# Mutations in a nanobody directed at an FMN-dependent NADH:quinone oxidoreductase

A glutamate on a helix, about one turn from a leucine and an alanine, marked the site examined on the target, an FMN-dependent NADH:quinone oxidoreductase from Actinomycetota. The binder was a nanobody of 113 residues. All structures and effects on binding were computed by a predictive model, and none was measured.

Target sequence: MSYLLRVSVSLRGEKSWSLKLRDEFTEQFLAVHPGVEVRDRHTFPIPHLSLAEMVAGQTRVADQTPEQSAAFALGNELSEEVLNASAIVISTPMNNWGPPSSLKAWFDRIINSKTYYREIPALRGIPITFIVASGGIFSFGDTTKHDHLRPLLIECVTRLGADDYVFVNCDPTIPLDAKKLAPDAPESGYLRAQREIPPAAARIRK

Starting nanobody: QVQLQESGGGLVQPGGSLRLSCAASGTTLYNSSLGWYRQAPGKERELVASIFSSGSIIYAESVEGRFTISRDNVKNTLYLQMNSLKPEDTAMYYCRDVIRNSWGQGTQVTVSS

Computed backbone of the complex, before any changes:
């Protein structure tokens, strides 16, 4: 087992519920997999995908010009991080019913000719854990029809051949942020998410 | 610098009990993620039980129902209560701070008639 790749949206150091849950997931992962490296990838500040980067990413690595290879440098680095990971945890808030822009920019870089056109798909057999926090409820009930984040996350990773992914859902966070609900209260979205962590971590085998 | 010292190992008959202790210095154990691991001769070190910063606990399948992990925040000590011991439980037992990846030197548990 090489490393756990932790893909995280924000470096603000705010009271991020998804980052707190990521740290709890990491503790349980490292208890079962001692000596496995943890690698962090922060999506901020991955820039918007440029035309030059898009064209380079659509060109097979072996066929890239020197200029295209230089334009593909970030995409290659991010793709290698994903290709060599033994497990991936992606922790993200929801922004405007979808992904934060920096997470989308990360996906724009890792979905390319190097990762997409493969005999053995890039994410086949790689366990992926999504830790998603949202102010409102989107993971259950009538409001799931307004969730455009989880379907996008699923599409992105399944296009790269992922066959082992789960969600840890932390919603709603507004009552927690407003201090109207303790994180350990029975109806807490955070407590519910904490209960999802043990099975998410335990499913990851050697 | 975190230092961990295990104690309480020994020789015990099948069906017997032992309580292992792990004393820590250079850190406090409350809110830490801690684990007990074991290594039998010729085998890889394996997880026995962990208690996490959240208070969540996990056990290896082979010991669930027989072993109990706990900590005493006043004494700054991690415990492993081992009941209904089997010859297969014979191993060197290690205490670990999961995040710092700090290991104790181990205490031998031998289950033999």

Residues were numbered sequentially along each chain, not by an antibody scheme. Each mutant was built on and compared with the current lead, initially the starting nanobody.

## R96I

R96I replaced a charged CDR3 arginine with a branched hydrophobic residue. The starting nanobody had no reliable pose, so the partners of its Arg96 were unknown. In the predictions, the mutant looked like a worse binder than the current lead. It also lacked a reliable pose, leaving the loss unexplained.

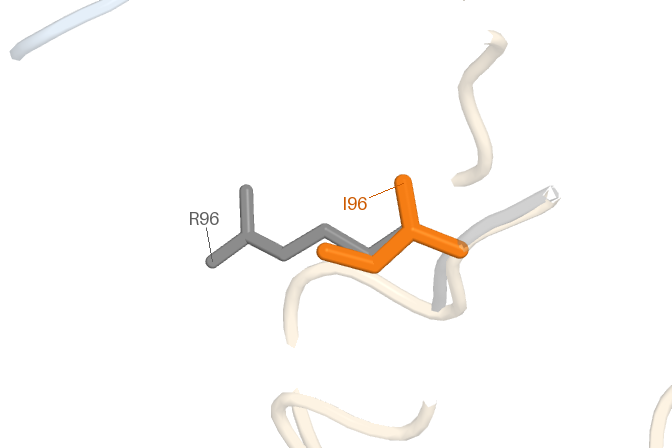
R96I, with the old binder laid onto the new pose, the old side chain gray and the new one orange; target residues, otherwise blue, were too distant to draw. In every panel, a dashed line is a polar contact in that particular model; the discussion ignores those that don't recur across predictions.

## S33N and F52H

S33N enlarged a CDR1 serine, and F52H made a CDR2 ring smaller and more polar. Neither original residue had assignable contacts. Predicted association was disfavored relative to the current lead. The placement remained uncertain, and the two effects could not be separated.

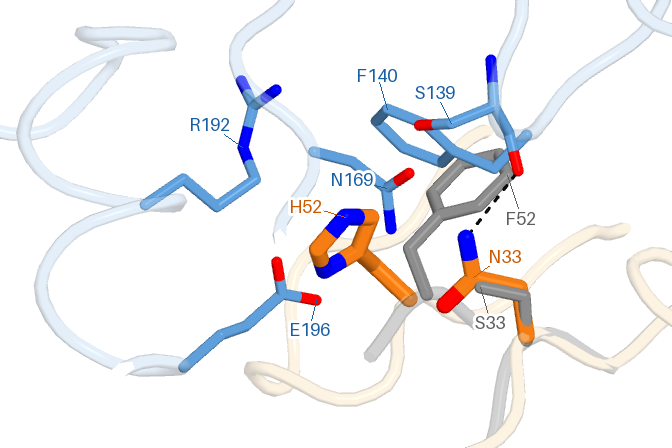
S33N and F52H, with the old binder laid onto the new pose, near target Ser139, Phe140 and Arg192.

## S53E

S53E put a carboxylate in place of a CDR2 serine with no established partner. In silico, affinity declined relative to the current lead. No dependable interface emerged to explain why.

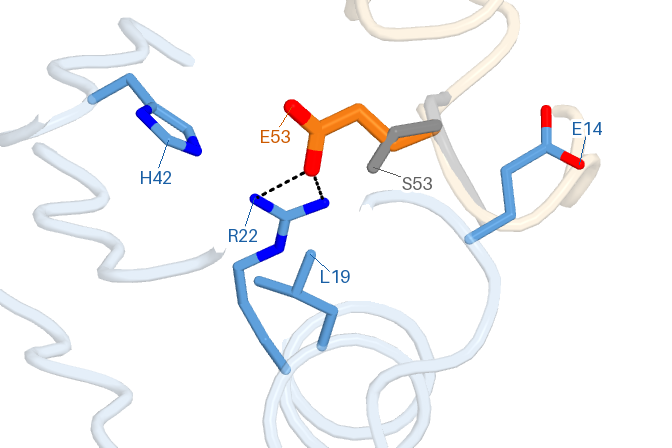
S53E, with the old binder laid onto the new pose, near target Glu14, Leu19, Arg22 and His42.

## S33E

The binder was altered by S33E, which added negative charge at a CDR1 position whose contacts were still undefined. Its predicted grip on the target loosened. The pose was again unresolved, and the starting nanobody remained the current lead.

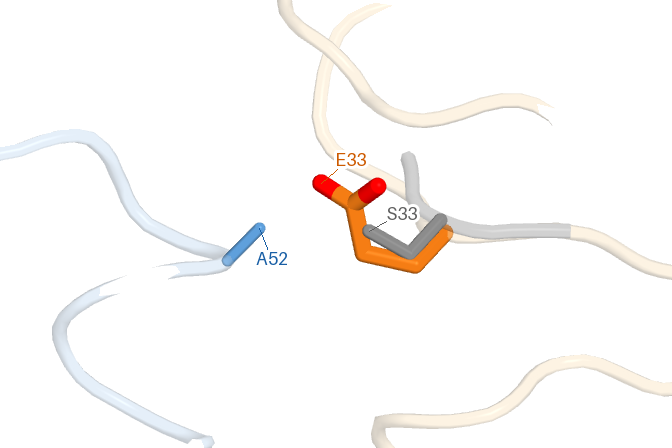
S33E, with the old binder laid onto the new pose, near target Ala52.

## S54N

S54N exchanged another CDR2 serine without known contacts for asparagine. By the model's reckoning, the mutant was a stronger binder, and it became the current lead. The nanobody now had a credible pose, in which its Asn54 hydrogen-bonded to target Glu24. The amide extends farther than a serine hydroxyl and may have reached the carboxylate more easily.

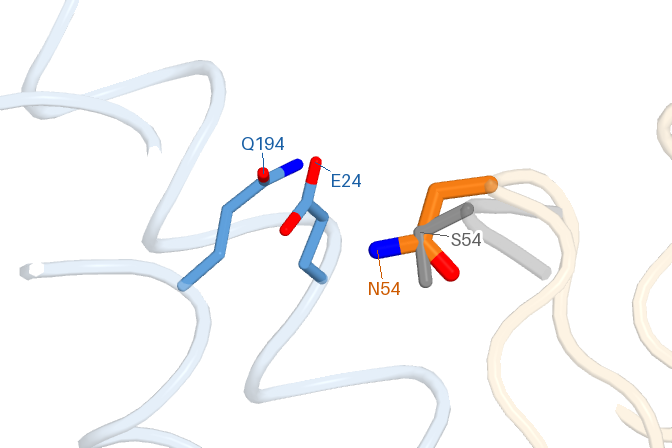
S54N with target Glu24 and Gln194.

## I58L

I58L moved the branch point of a CDR2 side chain that had grazed target Gln28. The computed binding verdict was favorable, and the mutation was kept. Binder Leu58 brushed target Val32 instead. A nonpolar neighbor may have suited it better, although such marginal contacts explained little.

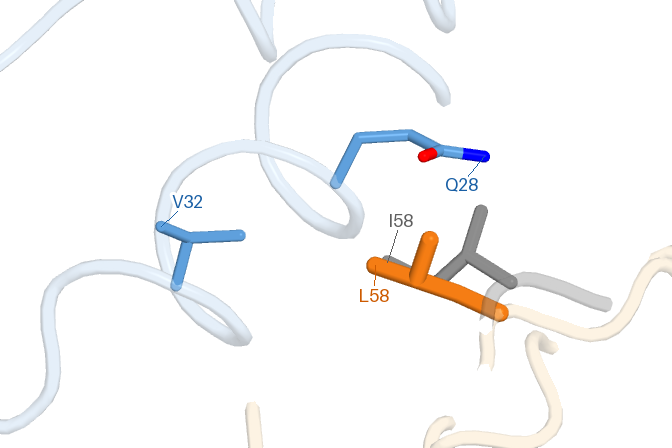
I58L with target Gln28 and Val32.

## S33A

S33A removed the hydroxyl from binder Ser33, which rested against target Glu27. The modelled mutant looked like a better binder than the current lead and replaced it. Alanine lay against the same glutamate, so the hydroxyl appeared dispensable. A preference for a small residue would also fit the earlier losses with glutamate and asparagine, though both preceded a defined pose and asparagine was not tested alone.

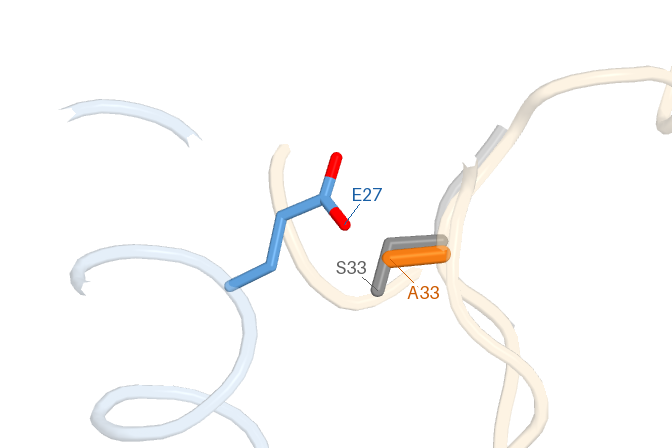
S33A with target Glu27.

## S53D and V98P

S53D and V98P altered two loops. Binder Ser53 had hydrogen-bonded to target Glu27 through both backbone and side chain, while Val98 in CDR3 sat against target Leu30 and Ala31. Predicted association was strongly disfavored relative to the current lead, and the pose became unreliable. Aspartate may have repelled the glutamate, and proline may have distorted CDR3, but neither effect was isolated.

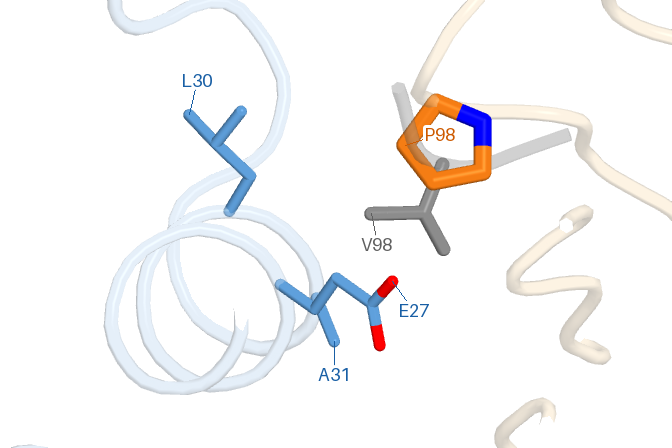
V98P, with the mutant laid onto the earlier pose, near target Glu27, Leu30 and Ala31.

## V98I and R100K

V98I added one carbon to the binder side chain touching target Leu30 and Ala31, while R100K replaced a CDR3 arginine with no persistent target contact. In silico, affinity improved over the current lead, and both mutations were carried forward. Binder Ile98 kept the same partners, Lys100 formed no lasting contact, and framework Leu47 now met target Ala31. Fuller hydrophobic packing was a plausible cause, although the gain could be assigned only to the pair.

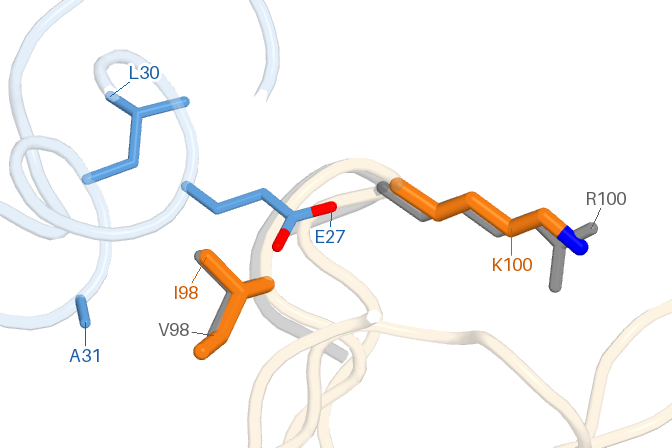
V98I and R100K with target Glu27, Leu30 and Ala31.

## I98F

I98F put an aromatic ring where binder Ile98 had nestled against target Leu30 and Ala31. The predicted grip loosened greatly, and isoleucine was retained. Phe98 still touched target Ala31 but lost Leu30. The large, flat ring probably fitted this patch less well than the compact branches of valine or isoleucine.

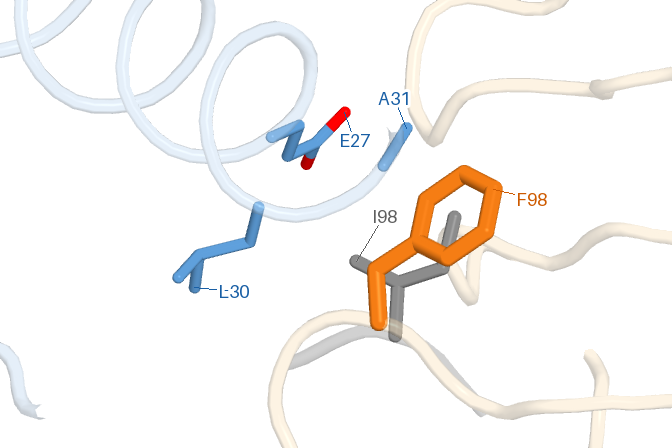
I98F with target Glu27, Leu30 and Ala31.

## S50R and S53R

S50R and S53R placed two arginines in CDR2, where Ser50 had skimmed target Ala31 and Ser53 had hydrogen-bonded to target Glu27. The model judged the mutant a far weaker binder than the current lead and could not place it reliably. Positive charge might seem suited to an acidic helix, but the bulk of either arginine may have prevented close approach.

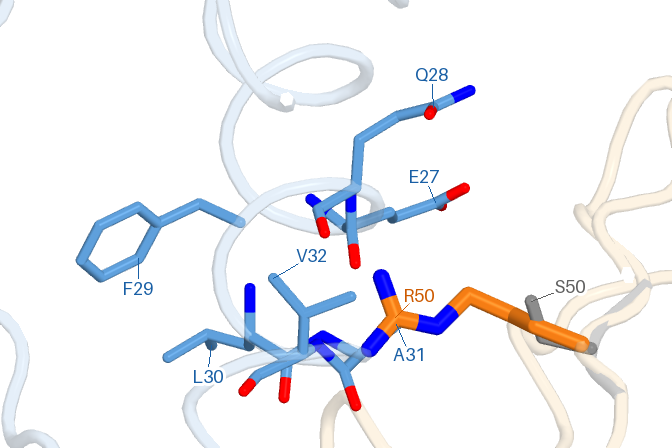
S50R, with the mutant laid onto the earlier pose, near target Glu27 through Val32.

## F52Y and I98P

F52Y added a hydroxyl to binder Phe52, which lay across target Glu27, Gln28 and Ala31, and I98P replaced the partner of target Leu30 and Ala31. The computed verdict was strongly unfavorable, and the pair was discarded. No trustworthy pose remained. The hydroxyl may have crowded the helix, or proline may have disrupted CDR3 packing.

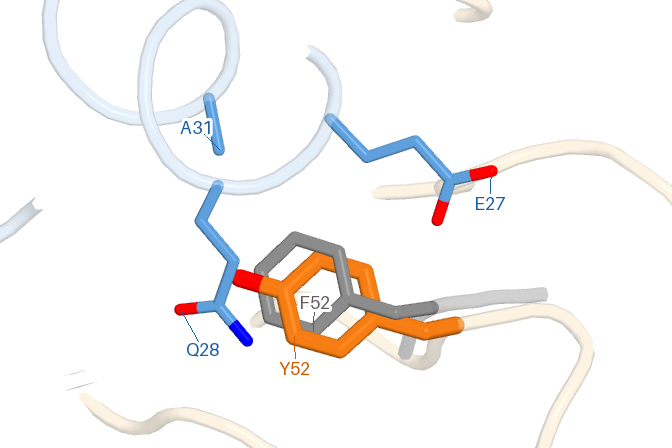
F52Y, with the mutant laid onto the earlier pose, near target Glu27, Gln28 and Ala31.

## F52S and S53Y

F52S removed the binder ring covering target Glu27, Gln28 and Ala31, while S53Y put a ring in place of the serine bonded to Glu27. In the predictions, this looked like a much worse binder than the current lead. Its placement was uncertain. Lost packing at binder position 52, crowding at 53, or both could have been responsible.

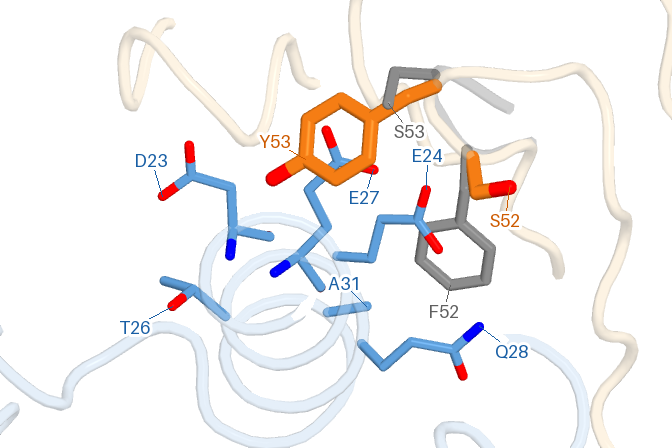
F52S and S53Y, with the mutant laid onto the earlier pose, near target Glu24, Glu27, Gln28 and Ala31.

## F52Y and R96N

F52Y, again modifying the ring over target Glu27, Gln28 and Ala31, was combined with R96N. Binder Arg96 had hydrogen-bonded to the backbone of target Leu30 and leaned on Pro34. Predicted association was heavily disfavored relative to the current lead, and no firm pose was found. Asparagine was perhaps too short to reach that backbone, although tyrosine, present in two large losses, was also suspect.

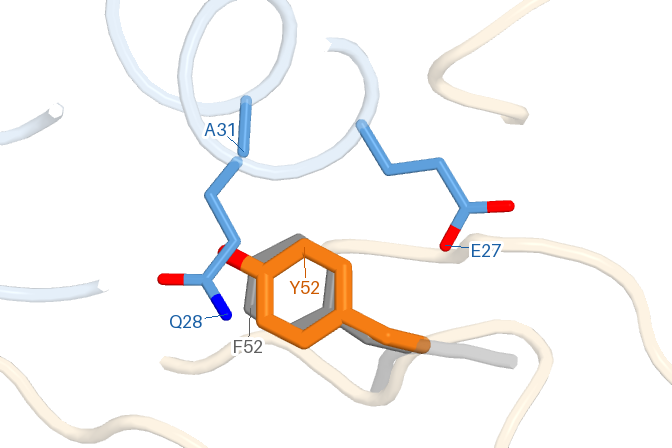
F52Y with target Glu27, Gln28 and Ala31.

## S32K and I57L

S32K in CDR1 and I57L in CDR2 replaced residues that made no consistent contact with the target. Computed affinity improved over the current lead, and both were kept. Neither new side chain engaged the target steadily, so the contacts did not explain the gain.

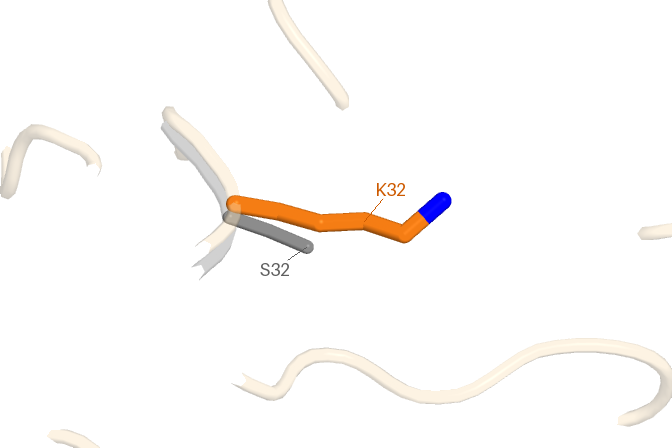
S32K, with no target residue near enough to draw.

## The design carrying S32K, S33A, S54N, I57L, I58L, V98I and R100K

This last mutant was the best design overall. It had a confidently modelled interface and was predicted to bind far better than the starting nanobody.

Final sequence: QVQLQESGGGLVQPGGSLRLSCAASGTTLYNKALGWYRQAPGKERELVASIFSNGSLLYAESVEGRFTISRDNVKNTLYLQMNSLKPEDTAMYYCRDIIKNSWGQGTQVTVSS

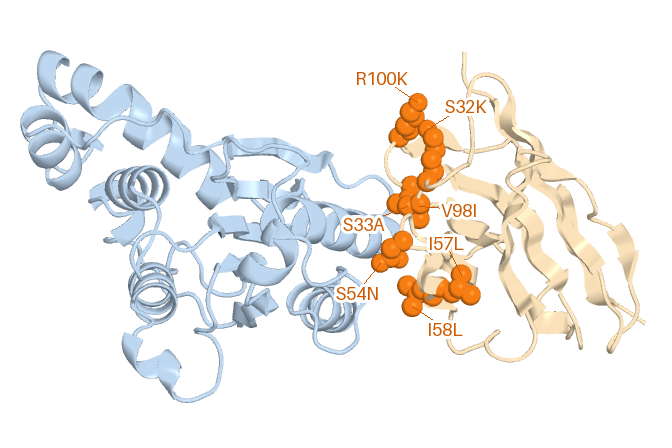
The final complex, with the target pale blue, the binder pale orange and side chains that differ from the start as orange spheres.

At the target's helical glutamates, the predictions favored small, neutral hydrogen-bond donors: binder Ser53 for Glu27 and Asn54 for Glu24. Target Glu27 was further enclosed by binder Ala33, Ile99 and Phe52, whose ring also covered target Gln28 and Ala31.

At target Leu30 and Ala31, the favored partner was a branched aliphatic residue, binder Ile98, with Leu47 also against the alanine. Binder Arg96 and framework Tyr37 supplied long-reaching hydrogen bonds to the backbones of target Leu30 and Ala31, respectively, while Arg96 and framework Trp103 rested on Pro34 in the adjoining target loop.

The predictions argued against phenylalanine at binder position 98, glutamate at 33 or 53, and isoleucine at 96. On evidence from paired mutations only, they also disfavored replacing Phe52, shortening Arg96, and introducing proline at 98, arginine at 50, or other charged or bulky residues at 53.